# Designing a minibinder against a GreA/GreB C-terminal domain protein

The target is a protein from unclassified Candidatus Saccharibacteria, annotated as containing a C-terminal domain of the GreA/GreB transcription elongation factors. The site spans two helices and the loop between them, where aromatic side chains lie among charged and polar ones. The binder is a helical protein of 83 residues.

Target sequence: MSLEFFILSEDLSWLDARIHELDKTIQDLGPEFYDVFNQSSETWHDNAPFDALRDKQSVLFAEYTHLRAIRQKAQLYRDAKDDSVVSIGKYITINNKKFHIAGDWTRNAGKTLNGITTISRQSPLAQEIIGKPAGTLTKYGIIENIVSTYGDK

Starting binder: DEEEEVIERLIRRLKSLMSEFMEALMKNSPDAGSFLTDIVSTLISLYSAMEKSGGDDEKEEKEYEKMSKMLRFAIFLFRFRNR

Co-folded model of the target and the binder:
Amino acid sequence: MSLEFFILSEDLSWLDARIHELDKTIQDLGPEFYDVFNQSSETWHDNAPFDALRDKQSVLFAEYTHLRAIRQKAQLYRDAKDDSVVSIGKYITINNKKFHIAGDWTRNAGKTLNGITTISRQSPLAQEIIGKPAGTLTKYGIIENIVSTYGDK
Amino acid sequence: DEEEEVIERLIRRLKSLMSEFMEALMKNSPDAGSFLTDIVSTLISLYSAMEKSGGDDEKEEKEYEKMSKMLRFAIFLFRFRNR
Repeated sequence: MSLEFFILSEDLSWLDARIHELDKTIQDLGPEFYDVFNQSSETWHDNAPFDALRDKQSVLFAEYTHLRAIRQKAQLYRDAKDDSVVSIGKYITINNKKFHIAGDWTRNAGKTLNGITTISRQSPLAQEIIGKPAGTLTKYGIIENIVSTYGDK
Repeated sequence: DEEEEVIERLIRRLKSLMSEFMEALMKNSPDAGSFLTDIVSTLISLYSAMEKSGGDDEKEEKEYEKMSKMLRFAIFLFRFRNR
């Protein structure tokens, strides 16, 4: 379909901050390794501290690589001002349940915060309702409300 | 034994070079690459010396394997710094 990969401003901010934090934490493995290497040179045949450090590096770098791949393809989605149809960034009410439609990746996928469940654009629910106006009957219910910001109702 | 003495010297040299390499990495020194080259050369010499002694000393094999694992970790840090 589309080669575009959109994310919301708040998800982009979080992504950049987390990548920066991971970069810092991985660089800090250097001093940790230096200490392990110099402190245990005579007893490091069964070096549990080094094994723990290697495991830590593996986990951190896997997350770093994953998030960097997302960041590289991500484009900031500019929310449409038109509330006539469901689109990325909108808050939707269906069957008295509130949803926030995020982009193609979100840190909050499936999480409910303050009565609002965040779903990605790629979710089955989002795929069903995007582009449809309020009043549309879908297999998840009738789209009752479309707003750009929480509490603007 | 003269073969065992060579192996012990090479192991001591490796530990010294690794320490210098790690210091160069922490200081962002341009010398890190040179120390890495010396480490690789010394590892080759150590492997050759261990082969001449018959290669069945369990302590020497464990030291070689441990140093190799730590070198791979140090190379990761070097490459990550220079990405």

All structures and binding effects here, however plausible, are computed and have not been measured.

At the start, binder helix 1 lies against target Pro31, Phe33, Tyr34, Phe37 and Trp44. Helix 3 runs from the target loop at Trp44 and His45, past Phe50 and Arg54, to Ile26 and Phe61. Each step mutates the binder and is compared with the parent, the best design up to that point.

## The Arg54 and Tyr34 regions

Step 1 makes Lys59→Asp and Lys69→Glu in helix 3, and predicted binding is improved. Lys69 sits near the similarly charged target Arg54, whereas Glu69 forms a salt bridge with it and rests against target Phe50, though it also approaches the acidic Asp51. Position 59 goes from no lasting contact to grazing target His45, and binder Lys15, Lys62 and Glu63 gain contacts with the target loop. Replacing repulsion with attraction is a likely explanation, although the mutations are not tested separately. Both are carried forward.

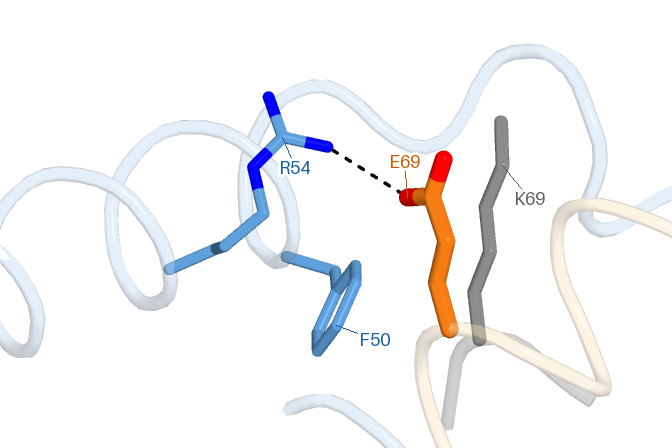
Lys69→Glu beside target Phe50 and Arg54, with the old side chain in gray, the new one in orange and target residues in blue. In every panel, a dashed line is a polar contact in that particular model; the text counts only contacts that most of the models share.

In step 2, Met22→Leu and Met26→Leu in helix 1 are expected to enhance affinity. Leu22 retains target Phe33 and Tyr34 and adds Phe37, while Leu26 retains Pro31 and Tyr34 and adds Gly30. Leucine is branched and less flexible than methionine, and may fill this largely nonpolar surface at a smaller cost in side-chain freedom. The pair joins the parent.

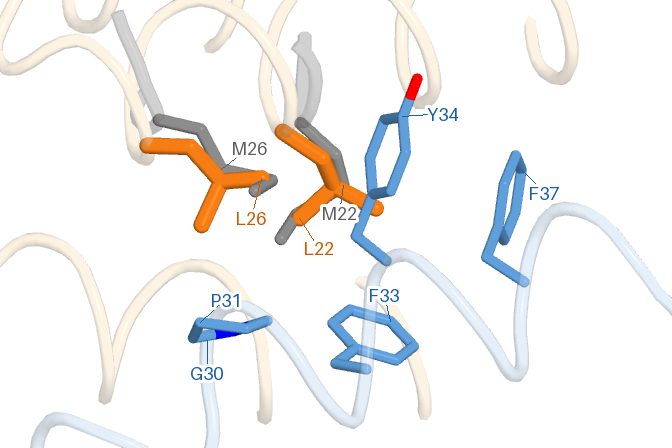
Met22→Leu and Met26→Leu with target Gly30, Pro31, Phe33, Tyr34 and Phe37.

Step 3, Glu69→Phe with Phe73→Leu, ranks far lower. Phe69 still touches target Phe50 and Arg54 but cannot form the salt bridge. Phe73, in the middle of helix 3, contacts target Leu29, Phe33, Phe50, Leu53, Arg54 and Gln57; the smaller leucine keeps only Phe33 and Gln57. Binder Lys62 and Glu63 lose loop contacts as well. Losing a charge pair and central packing together probably accounts for the drop, and the parent stands.

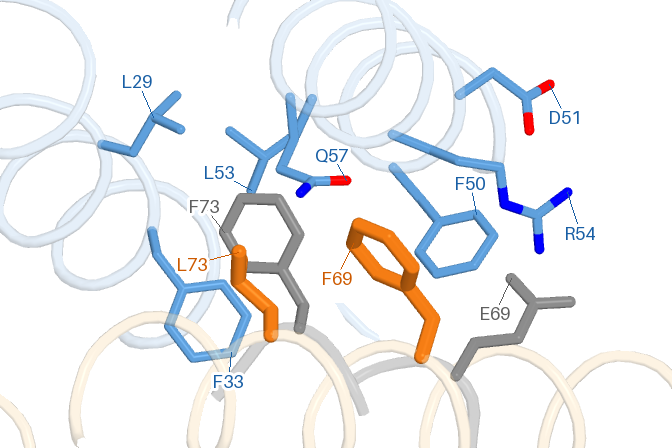
Phe73→Leu and Glu69→Phe among target Leu29, Phe33, Phe50, Asp51, Leu53, Arg54 and Gln57.

## The Trp44 loop and the middle of helix 3

With Lys62→Gly and Glu63→Gln in step 4, predicted binding is essentially unchanged. Lys62 no longer lies against target His45, and position 63 gives up its packing and backbone hydrogen bond with target Trp44; both replacements only brush the loop. Binder Asp59 gains a hydrogen bond to His45, which may compensate. These peripheral contacts appear dispensable, and neither mutation is kept.

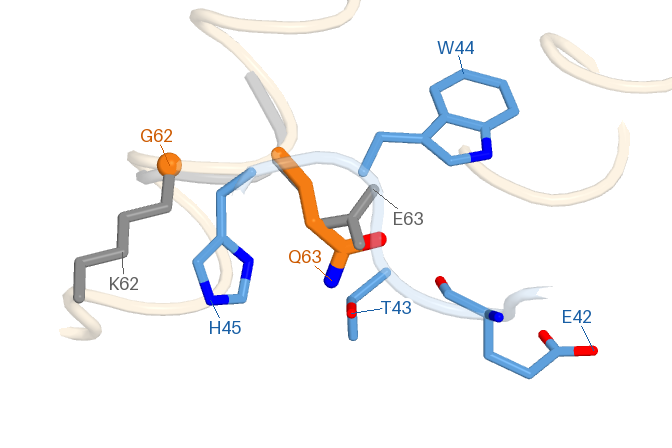
Glu63→Gln and Lys62→Gly near target Glu42, Thr43, Trp44 and His45.

Step 5 introduces Lys15→Arg and Leu46→Ala and ranks about level with the parent. In helix 1, Arg15 stays against target Trp44 and trades the lysine's hydrogen bond to the backbone of Ser41 for contact with Phe37. Either long, positive side chain seems to suit this aromatic edge. Position 46, in helix 2, makes no sustained target contact in either form. The parent is retained.

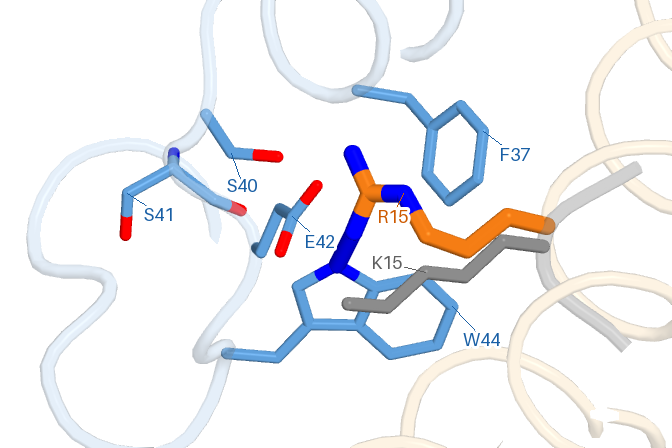
Lys15→Arg with target Phe37, Ser40, Ser41, Glu42 and Trp44.

Step 6 pairs Lys62→Gly with Phe73→Leu, and the model finds binding about as likely as before. Gly62 again only skims target His45. Leu73 loses target Leu29 and Arg54, and binder Leu77 loses Gly30, but this time Leu73 holds Phe50 and Leu53 along with Phe33 and Gln57. Leucine can evidently serve here, which suggests that the drop in step 3 arises from Glu69→Phe or from the combination. The variant is not adopted.

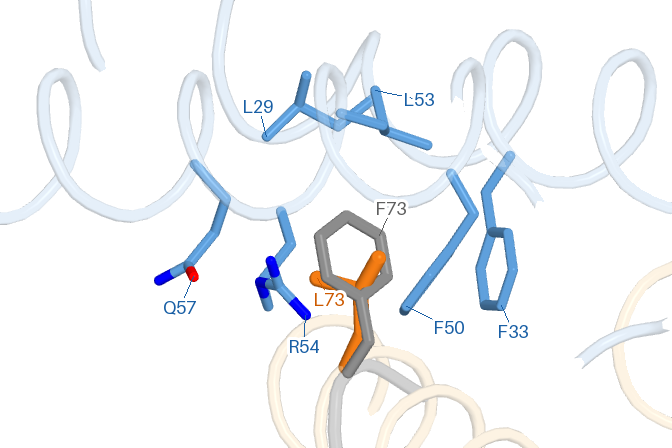
Phe73→Leu with target Leu29, Phe33, Phe50, Leu53, Arg54 and Gln57.

## The end of helix 3

Step 7 exchanges two side chains, Leu77→Phe and Phe80→Leu, and is expected to reduce affinity sharply. Phe80 covers target Asp23, Ile26, Gln27, Phe61 and Tyr64, whereas Leu80 holds none of them consistently. Phe77 keeps target Leu29 and Gly30 and reaches Ile26 but leaves Phe33, and binder Phe73 loses Leu29. A ring at 77 apparently cannot replace the broad coverage of one at 80, so the parent stays.

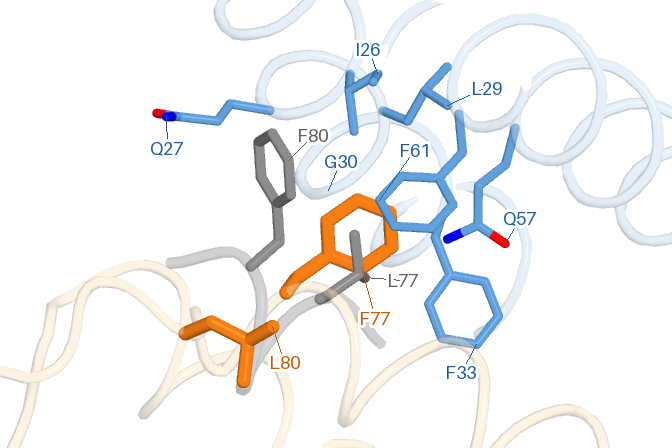
Leu77→Phe and Phe80→Leu with target Ile26, Gln27, Leu29, Gly30, Phe33, Gln57 and Phe61.

In step 8, Ala74→Gly accompanies Leu77→Phe and Phe80→Leu, and the design ranks lower than the parent, though less severely. Position 74 only grazes target Phe33 in either form. Phe77 contacts just target Leu29 and Gly30, and Leu80 just Gln27. Binder Phe73 again loses Leu29, and the hydrogen bonds from Glu63 to target Trp44 and from Arg83 to target Tyr64 disappear. Thinner packing is again the likely cause, but the contacts do not clearly explain the milder loss. The mutations are discarded.

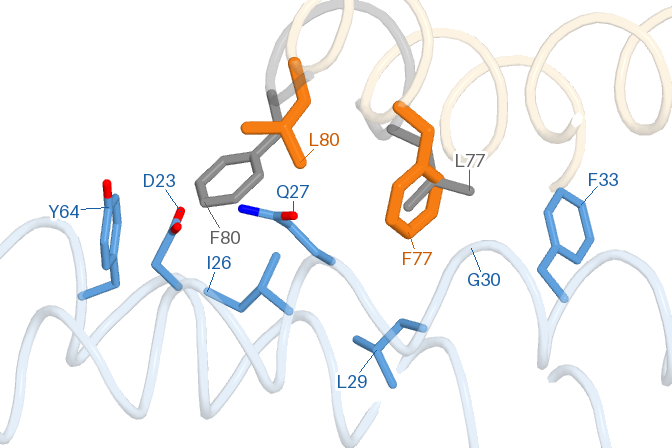
Leu77→Phe and Phe80→Leu with target Asp23, Ile26, Gln27, Leu29, Gly30, Phe33 and Tyr64.

## The Asp51–Arg54 region and outlying positions

Step 9 combines Glu23→Gly, Glu69→Arg and Ala74→Ser, giving a design less likely to bind, by the model. Positions 23 and 74 remain in marginal contact with target Tyr34 and Phe33, respectively. Arg69 keeps target Phe50 and forms a salt bridge with Asp51, but restores a positive charge beside Arg54. Binder Lys66 loses Phe50, and Glu63 its hydrogen bond to Trp44. Together with steps 1 and 3, this suggests that Arg54 is the better partner for position 69, although glycine may also weaken helix 1. The parent is unchanged.

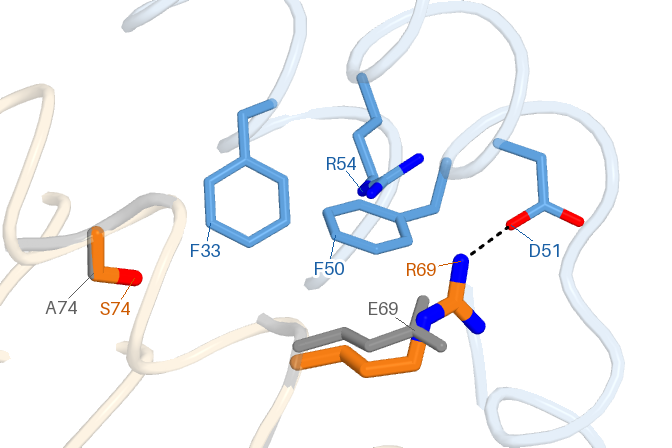
Glu69→Arg and Ala74→Ser with target Phe33, Phe50, Asp51 and Arg54.

For Leu25→His, Glu65→Arg and Arg81→Lys in step 10, predicted binding is improved. None of these positions, the first in helix 1 and the others in helix 3, has a persistent target contact before or after. Their contacts therefore do not explain the gain, which may act through the binder's own fold or charge. All three are carried forward.

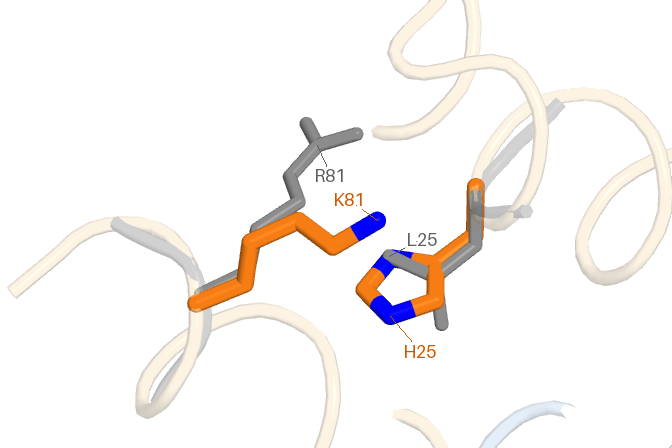
Arg81→Lys and Leu25→His, with no target residue near enough to be drawn.

## The aromatic surface and adjoining loop

Step 11, comprising Met18→Tyr, Glu63→Gln and Lys66→Ile, is expected to reduce affinity. In helix 1, Tyr18 keeps target Phe37 but loses Phe33. Glu63, which in this parent touches target Trp44 and hydrogen-bonds to His45, gives way to a glutamine that leaves the interface. Ile66 retains only Trp44, losing the lysine's contacts with target His45 and Phe50 and its salt bridge to Asp51. Binder Lys62 gains a hydrogen bond to the His45 backbone. Since Gln63 is tolerated in step 4, poorer fit at 18 or 66 is the likelier cause. Nothing is kept.

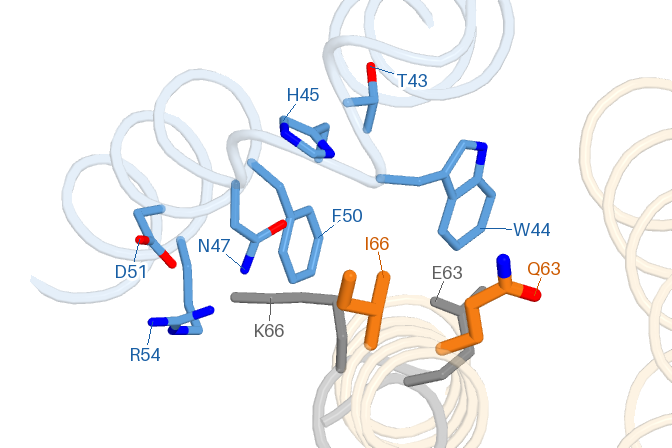
Lys66→Ile and Glu63→Gln with target Thr43, Trp44, His45, Asn47, Phe50, Asp51 and Arg54.

Lys15→Glu and Leu77→Lys, in step 12, rank far below the parent. The model cannot place this variant reliably, so its new contacts are unknown. Lysine would put a charge where Leu77 meets the nonpolar target Leu29, Gly30 and Phe33, while glutamate could not donate the hydrogen bond that Lys15 makes to the target Ser41 backbone. Either could contribute, and both are dropped.

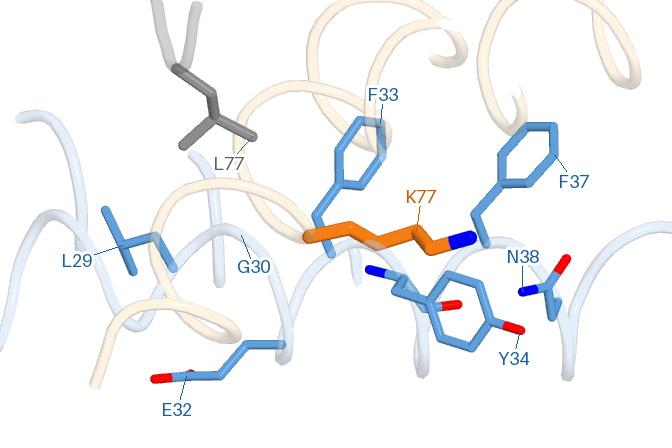
Leu77→Lys, with the variant overlaid on the parent's pose, near target Leu29, Gly30, Glu32, Phe33, Tyr34, Phe37 and Asn38.

Step 13 makes Leu22→Arg, Glu63→His and Phe73→Leu, and predicted binding is greatly reduced. Arg22 keeps target Tyr34 and forms a salt bridge with Asp35, but abandons Phe33 and Phe37. His63 stays on target Trp44 without the hydrogen bond to His45. Leu73 makes the same contacts as in step 6, and binder Leu26 and Leu77 both lose target Gly30. Given the earlier tolerance at 63 and 73, Arg22 is the main suspect: its salt bridge seems a poor exchange for hydrophobic packing. The parent stands.

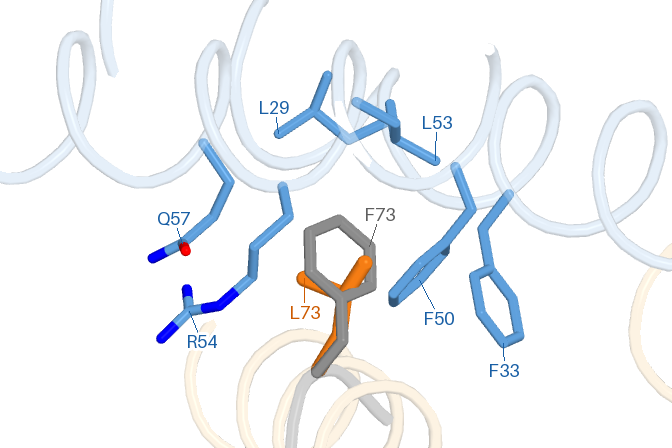
Phe73→Leu beside target Leu29, Phe33, Phe50, Leu53, Arg54 and Gln57.

In step 14, Glu23→Asp and Glu63→Thr leave the ranking about where it is. The shorter Asp23 loses the contact that Glu23 now makes with target Tyr34. Thr63 gives up target Trp44 and the hydrogen bond to His45, which it only brushes. Both positions appear to contribute little through these contacts, and the mutations are not retained.

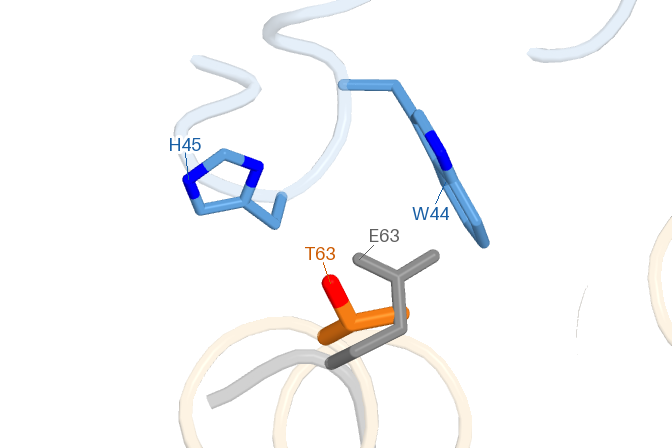
Glu63→Thr with target Trp44 and His45.

Step 15 tests Asp59→Glu and Lys66→Leu, with no appreciable change in predicted binding. The longer Glu59 lies against target His45 and hydrogen-bonds to it. Leu66 loses the salt bridge to target Asp51 but also the repulsion from Arg54, keeps Trp44, His45 and Phe50, and adds Asn47. Comparison with Ile66 suggests that covering this aromatic patch matters more than charge, though Glu59 may offset a loss. The parent is kept.

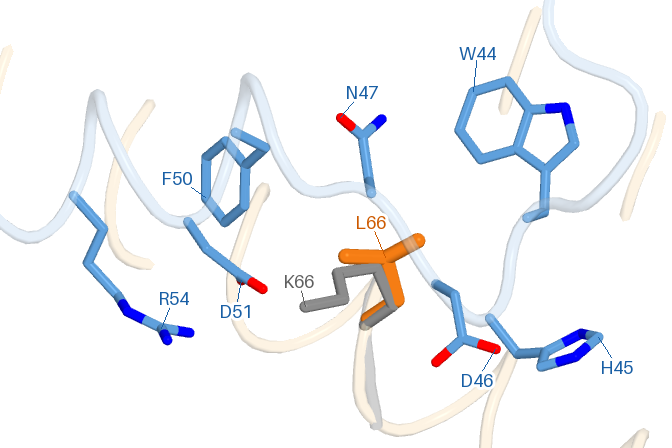
Lys66→Leu with target Trp44, His45, Asp46, Asn47, Phe50, Asp51 and Arg54.

With Glu23→Arg and Met67→Lys in step 16, the design is much less likely to bind, by the model. No dependable bound arrangement emerges. In the parent, Glu23 touches target Tyr34 and Met67 lies against target Trp44. Because shortening position 23 is tolerated, a charge at the hydrophobic position 67 is a plausible cause, but the charge reversal at 23 cannot be excluded. Neither mutation is adopted.

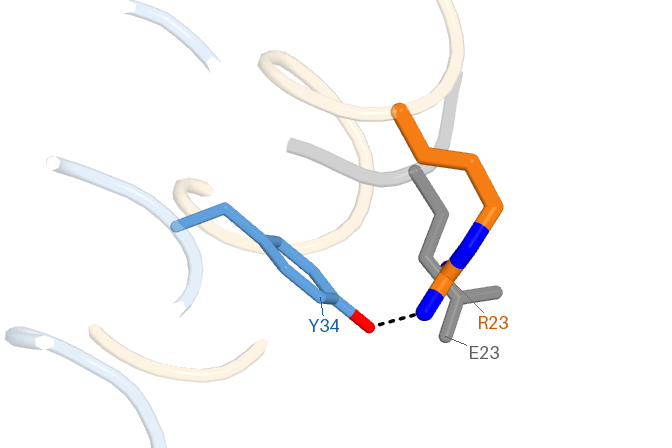
Glu23→Arg beside target Tyr34.

## The resulting interface

The best design comes from step 10. It ranks far above the start, has a confidently predicted interface, and carries Met22→Leu, Leu25→His, Met26→Leu, Lys59→Asp, Glu65→Arg, Lys69→Glu and Arg81→Lys.

Final binder: DEEEEVIERLIRRLKSLMSEFLEAHLKNSPDAGSFLTDIVSTLISLYSAMEKSGGDDEDEEKEYRKMSEMLRFAIFLFRFKNR

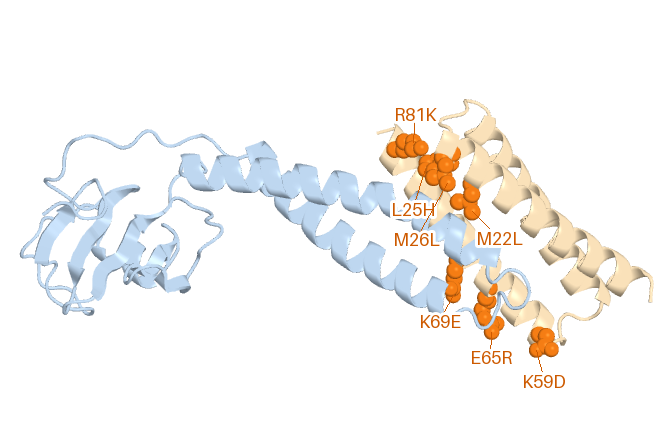
The final complex, with the target in pale blue, the binder in pale orange and side chains that differ from the start as orange spheres.

The predictions favor a continuous hydrophobic face across binder helices 1 and 3. Met18, Leu22 and Leu26 cover the target surface from Gly30 to Phe37, Met67 meets Trp44, and Leu77 fits against Leu29, Gly30 and Phe33. Position 73 takes a sizeable nonpolar residue, with phenylalanine reaching furthest, and Phe80 supplies a broad ring over target Ile26, Phe61 and Tyr64. Binder Met70, Phe76 and Arg83 also make extensive contacts but are never varied.

Around this face, the model favors glutamate at binder position 69 opposite target Arg54, lysine or arginine at 15, and a side chain at 66, such as lysine or leucine, that spans target Trp44, His45 and Phe50. Positions 62 and 63 are permissive. Although the mutations are always tested in groups, the predictions argue against a charge at 22, 67 or 77, a positive or aromatic residue at 69, and moving the aromatic ring from 80 to 77.